A binder for this site on the oxidative damage protection protein from Gemmatimonadota must satisfy two kinds of chemistry at once. Aromatic and aliphatic groups, spread over helices and loops, lie among lysine, arginine and glutamine side chains. Covering the first kind removes nonpolar surface from water, while covering the second can strip polar groups of their solvent and offer nothing in return.

The target has this sequence: MAGSSGTSALQCVRCDKPDRQPISRAPFPNDLGQRLVAEICLECWDEWKQRQMLLINHYGLNVRDPRAREFLVSNLRSFLFAEGDDQAEIDTSKEGNVNW

The starting binder, a helical miniprotein of 84 residues, has this one: SLLRRRKRRIIRRALRIVTNLHRWAIRELPDDAREITRVFRRLTRKFMRLARRARSLREARKHQMDYFVDFWNHFLGVYLNAEQ

Backbone model:
Amino acid sequence: MAGSSGTSALQCVRCDKPDRQPISRAPFPNDLGQRLVAEICLECWDEWKQRQMLLINHYGLNVRDPRAREFLVSNLRSFLFAEGDDQAEIDTSKEGNVNW
Amino acid sequence: SLLRRRKRRIIRRALRIVTNLHRWAIRELPDDAREITRVFRRLTRKFMRLARRARSLREARKHQMDYFVDFWNHFLGVYLNAEQ
């Protein structure tokens, strides 16, 4: 008789769906990374990765700039956890190019 | 072929960009340089494997994005931990 706990049924706080696959590797080695593995499904994390790149291209962010890092973290919290300011709508005119 | 030639350009550019970011990152956080380099090498191997198998420019550009973003997110996490 096998136990039913093998799924680790993740209820993703962003998409509100049960039985989601968690992120396979913590993206950050800190409490935020632990929270992401515990609360965010792989699909929503992949959506953030796409959004992150769009933000970099849309605003011409220099990721070496501490202000850009803070901006990206703030947008991560808003996008995945609905914390802080609303996400700005992104113009897709920079598609196909990487401005890094 | 045109696809293969354009893929090589995507690969070369992605390698240049992420390698330069890696060099900057280990100067920025020297106490974490070993960990950052280990991840850089792992992500570089993954990127090369996936990009060489890509059957379209769209697929290759997706692997290029993942390579940059995954390395950047790792650095960001190390940076945030160092700020604590």

All structures and outcomes described here are predictions from a model, and none has been checked by experiment. At the outset, the binder's third helix supplies most of the interface, and its first helix reaches target Arg64 and Trp100. Each design is made from the best sequence so far, the incumbent, and compared with it.

The first design changes methionine 65 to asparagine in the binder's third helix, and the substitution is predicted to be tolerated. Methionine rests against target Gln50 and Met53, whereas the shorter, polar asparagine keeps only Met53. The contact with Gln50 therefore appears to contribute little. A tie does not displace the incumbent, so the starting sequence stays.

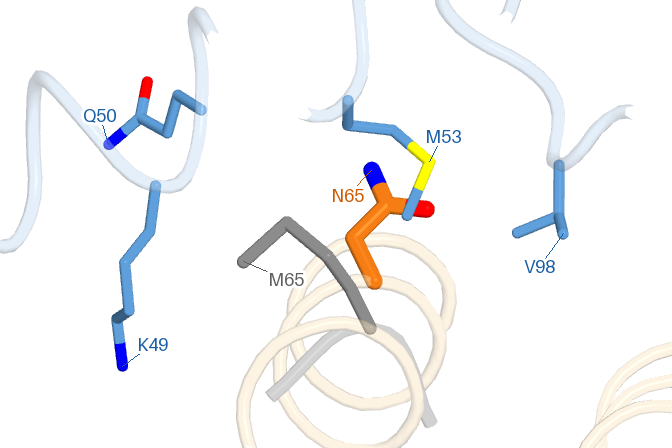
Methionine 65 to asparagine is shown near target Lys49, Gln50, Met53 and Val98, with the old side chain gray, the new one orange and target residues blue. These views use one predicted model apiece and draw its polar contacts as dashes; a bond that most other predictions lack is treated as absent in the text.

Changing leucine 80 to methionine, farther along the same helix, leaves the score about level. Leucine only grazes target Asn30 and Val73, while the flexible methionine reaches target Phe28. Binder Asn81 gains a hydrogen bond to the backbone of target Pro29, and binder Arg42 leaves target Arg25. These exchanges bring no net benefit, and leucine is retained.

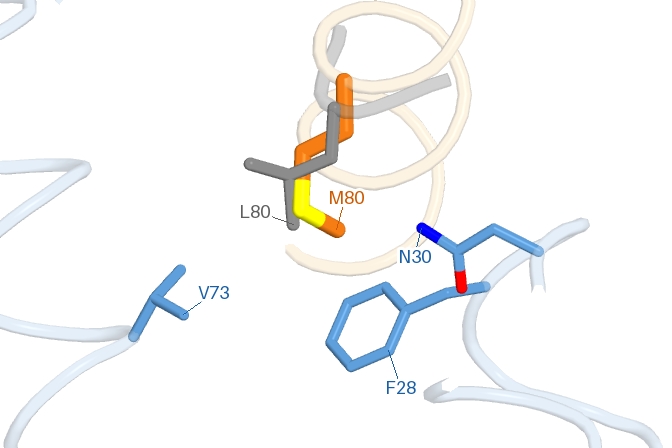
Leucine 80 to methionine is shown with target Phe28, Asn30 and Val73.

In the first helix, glutamate 28 to tryptophan is predicted to be severely damaging. The glutamate lies at the edge of contact with target Arg69, and the tryptophan finds no lasting partner. So small a change in contacts does not explain the penalty, although losing a negative charge near an arginine may contribute.

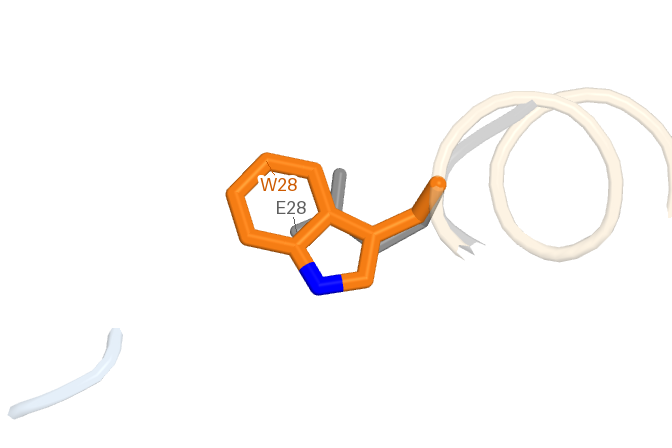
Glutamate 28 to tryptophan is shown with the old binder laid onto the new pose and no target residue close enough to draw.

A design combining asparagine 73 to glutamine with leucine 80 to phenylalanine, both in the third helix, scores below the incumbent. Binder Asn73 lies against target Phe28 and Trp45 and hydrogen bonds to target Gln52. Glutamine, longer by a methylene group, keeps the bond and Trp45 but loses Phe28. The new phenylalanine meets target Phe28 and Val73, and binder Trp72 gains a hydrogen bond to Gln52. The two enlarged side chains may compete for room around Phe28, but neither can be blamed alone.

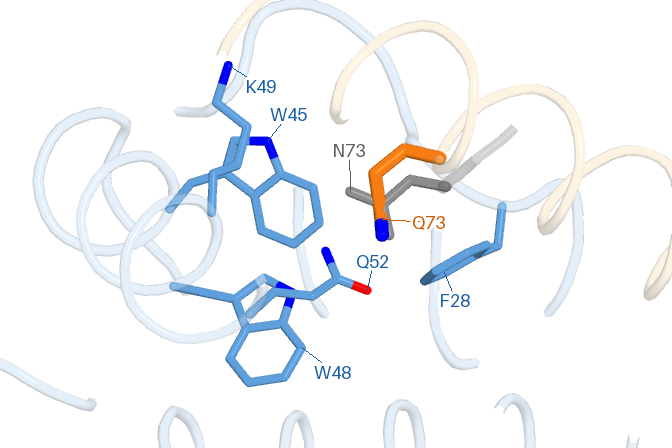
Asparagine 73 to glutamine is shown among target Phe28, Trp45, Trp48, Lys49 and Gln52.

At the binder's C terminus, the predicted effect of glutamine 84 to methionine is neutral. Neither side chain stays in contact with the target, so the added nonpolar surface presumably has nothing to cover. The substitution is not kept.

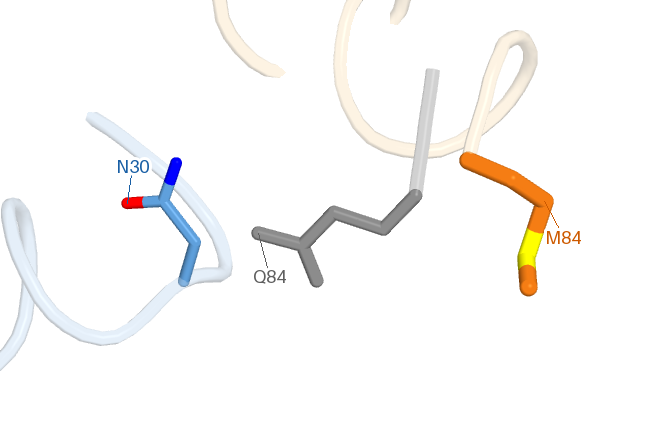
Glutamine 84 to methionine is shown with target Asn30.

With valine 69 changed to tyrosine in the third helix, predicted affinity decreases. Valine sits against target Lys49 and Met53. Tyrosine keeps Lys49 and extends to target Trp45 and Gln52, but gives up Met53. Nearby, binder Phe68 loses target Val63, and binder Trp72 loses target Leu72. The large, rigid ring seems to win its contacts at the expense of the nonpolar fit around it.

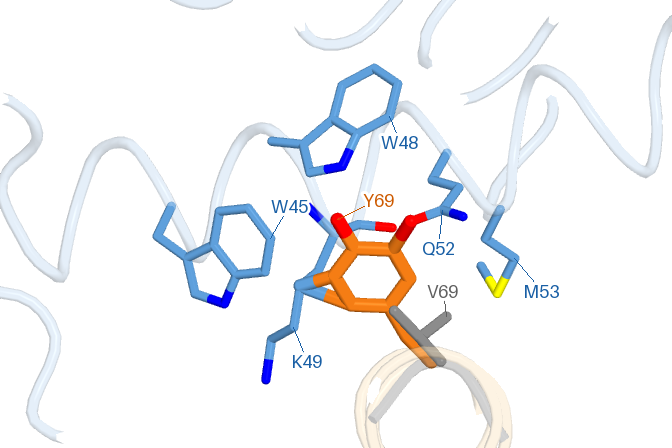
Valine 69 to tyrosine is shown against target Trp45, Trp48, Lys49, Gln52 and Met53.

Histidine 74 to methionine, also in the third helix, is predicted to be tolerated. Histidine brushes target Pro27, and methionine has no consistent target contact. Elsewhere, binder Trp24 and Phe75 take over target Val63 from binder Phe68, binder Trp72 gains target Ile56, and binder Met65 loses target Gln50. The interface appears to settle into an equivalent arrangement, and the incumbent stands.

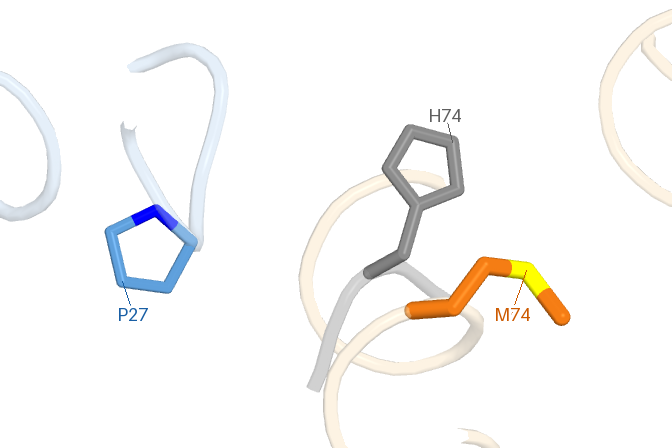
Histidine 74 to methionine is shown beside target Pro27.

Near the end of that helix, tyrosine 79 to phenylalanine is predicted to be advantageous. Both rings lie against target Arg69, whose flat guanidinium group and aliphatic stem suit an aromatic neighbour. The contacts do not distinguish the two, but the tyrosine hydroxyl may pay a cost for leaving water without gaining a partner. This design becomes the incumbent, and Phe79 is carried forward.

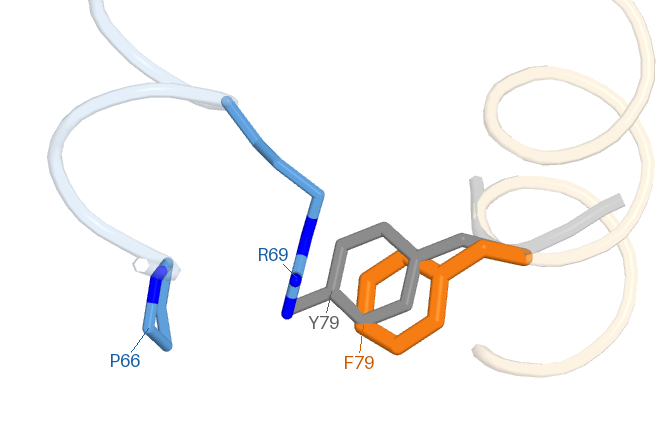
Tyrosine 79 to phenylalanine is shown with target Pro66 and Arg69.

The adjacent substitution, valine 78 to glutamate, gives a design that is inferior by the score. Valine covers target Pro29, while glutamate makes no stable contact, as might be expected of a carboxylate offered a nonpolar ring. Other contacts shift in both directions: binder Phe68 trades target Val63 for Ile56, for example, and binder Leu21 and Trp72 lose target Arg64 and Arg69, respectively. Binder Asp66 also comes close to target Asp46, which may add repulsion.

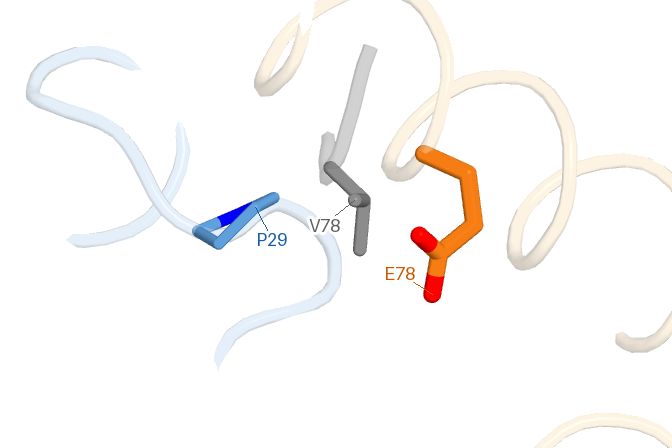
Valine 78 to glutamate is shown next to target Pro29.

For arginine 13 to tyrosine, in the first helix, the predicted effect is negative. Arginine makes glancing contact with target Trp100, and tyrosine holds no target residue. That slight loss is an incomplete explanation, though a long, flexible hydrogen bond donor may suit the target's C-terminal loop better than a ring does.

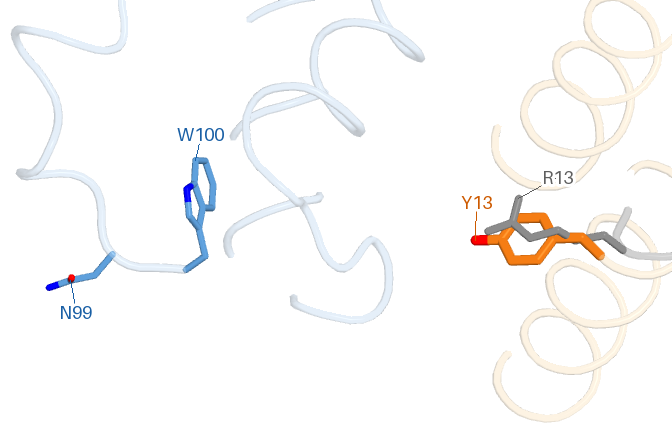
Arginine 13 to tyrosine is shown near target Asn99 and Trp100.

Pairing tryptophan 24 to phenylalanine in the first helix with phenylalanine 79 to leucine in the third yields a design that scores far below the incumbent. Position 24 still meets target Arg64 and position 79 still meets target Arg69, although binder Leu21 loses Arg64. Each arginine now faces a smaller side chain, and leucine cannot make a cation–π interaction. Reduced aromatic surface is a plausible cause, but the share of each substitution is unknown.

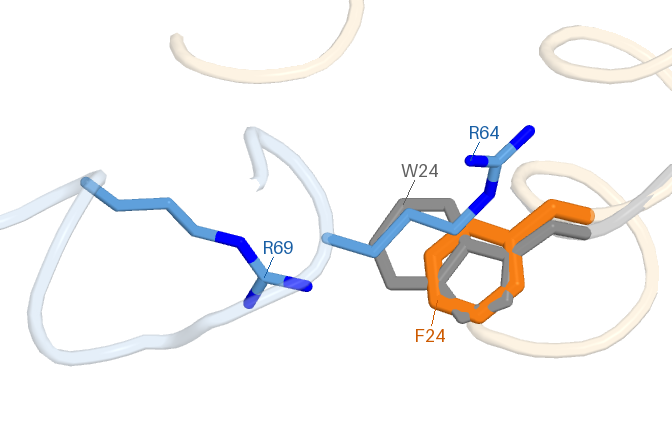
Tryptophan 24 to phenylalanine is shown with target Arg64 and Arg69.

When leucine 21 to tryptophan accompanies valine 69 to tyrosine, predicted affinity decreases sharply. In the incumbent, Leu21 of the first helix touches target Arg64, and Val69 touches target Lys49 and Met53. The altered binder cannot be placed reliably on the target, so its contacts cannot be read. Tyr69 is already unfavorable without Trp21, and a second bulky ring may make the surfaces still harder to match.

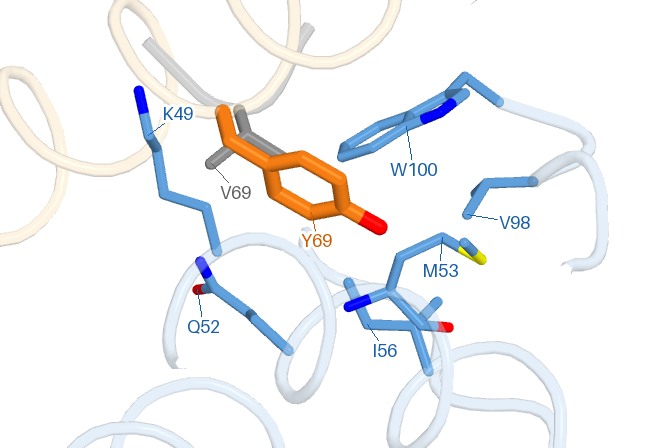
Valine 69 to tyrosine is shown with target Lys49, Gln52, Met53, Ile56, Val98 and Trp100.

Leucine 76 to glutamate, in the third helix, has a strongly negative predicted effect. Leucine nestles among target Phe28, Arg69 and Val73, and glutamate retains only the arginine. Binder Trp72 moves from target Arg69 to Ile56, while binder Leu21 and Asn73 lose target Arg64 and Trp45. A nearby positive charge apparently cannot repay the cost of putting a carboxylate in largely hydrophobic surroundings.

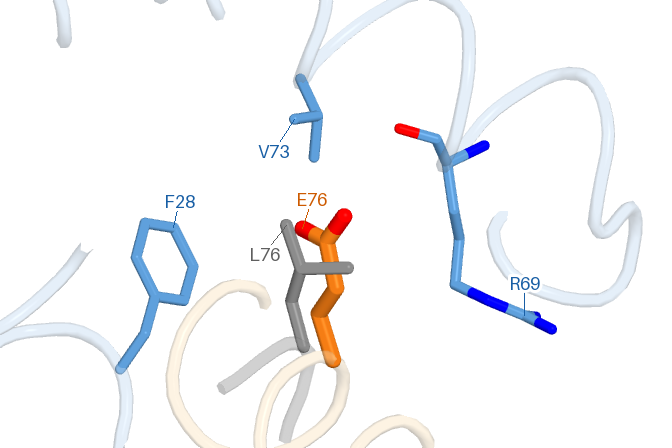
Leucine 76 to glutamate is shown among target Phe28, Arg69 and Val73.

One residue along, glycine 77 to valine is far inferior by the score. Glycine skims the target loop at Phe28, Pro29 and Asn30, and with valine the model finds no dependable binding arrangement. The likely reason is steric: the absence of a side chain may let the helix approach the loop, and a branched one would hold them apart.

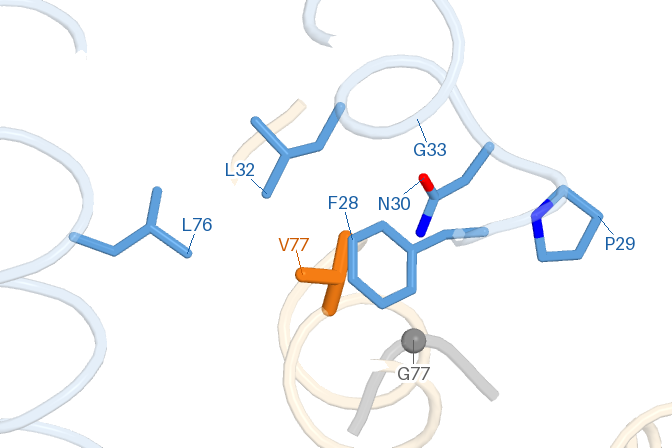
Glycine 77 to valine is shown with target residues including Phe28, Pro29 and Asn30.

Isoleucine 17 to valine in the first helix, together with valine 69 to leucine in the third, scores about level with the incumbent. The shortened residue 17 still touches target Trp100. Leu69 keeps target Lys49 and Met53 and adds Gln52, while binder Met65 loses target Gln50. Both substitutions may be neutral, or their effects may cancel, and the pair is not adopted.

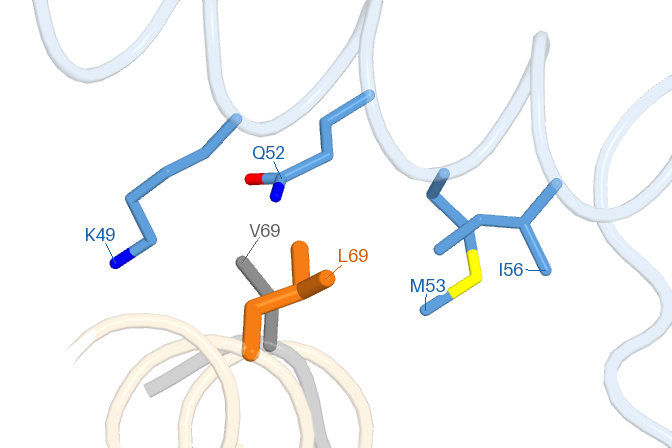
Valine 69 to leucine is shown against target Lys49, Gln52, Met53 and Ile56.

With valine 69 to leucine and tryptophan 72 to alanine, about a turn apart in the third helix, predicted affinity increases greatly. Leu69 again adds target Gln52 to Lys49 and Met53. Binder Trp72 spans target Val63, Arg69 and Leu72, whereas alanine touches only Val63. Binder Asn73 loses target Trp45, but binder Phe75 gains Val63, and binder Arg13 and Asn81 form hydrogen bonds to the target backbone at Val98 and Pro29, respectively. Removing the indole while lengthening its neighbour may let the binder seat better at both ends of the site. Ala72 is never examined alone, so the gain belongs to the pair, and both are kept.

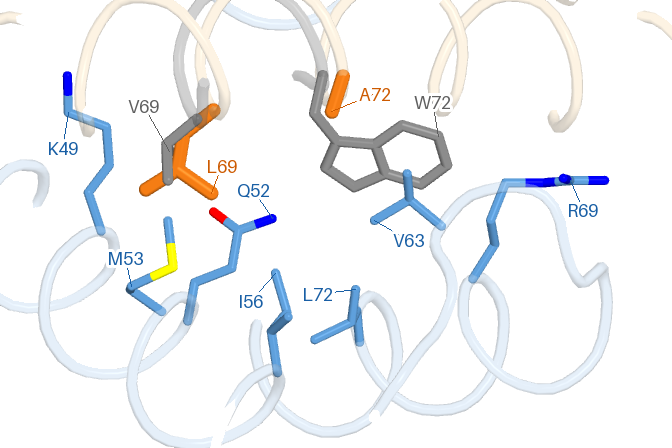
Valine 69 to leucine and tryptophan 72 to alanine are shown with target Lys49, Gln52, Met53, Ile56, Val63, Arg69 and Leu72.

This design, carrying Leu69, Ala72 and Phe79, is the best of the series. It scores far above the start, and its interface is predicted with confidence.

Its sequence is: SLLRRRKRRIIRRALRIVTNLHRWAIRELPDDAREITRVFRRLTRKFMRLARRARSLREARKHQMDYFLDFANHFLGVFLNAEQ

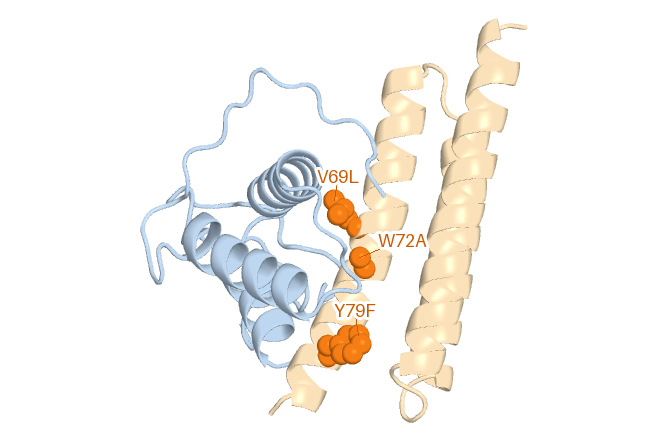
The whole final complex is shown with the target pale blue, the binder pale orange and the side chains that differ from the start as orange spheres.

The predictions favor a binder whose third helix presents a close-fitting, mostly nonpolar face. That means leucine at 76 against target Phe28 and Val73, valine at 78 rather than glutamate, and glycine at 77 beside the target loop. In the middle of the helix, leucine at 69 paired with alanine at 72 does best, next to Phe68, which spans target Met53, Val63 and Trp100. Target Arg64 and Arg69 appear to prefer aromatic partners, supplied by binder Trp24 and Phe79, with phenylalanine favored over tyrosine at 79.

Polar contacts complete the modelled interface. Binder Asp66 and Asp70 form salt bridges with target Lys49, though neither is varied here, binder Asn73 bonds to target Gln52, and binder Arg13 and Asn81 reach the target backbone. Binder positions 65, 74, 80 and 84 accept the single substitutions tried. The predictions disfavor glutamate at 76 or 78, valine at 77, tyrosine at 13 or 69, tryptophan in place of Glu28, and shrinking residues 24 and 79 together. On this surface, a larger side chain with more contacts of its own can still give a poorer predicted fit for the binder as a whole.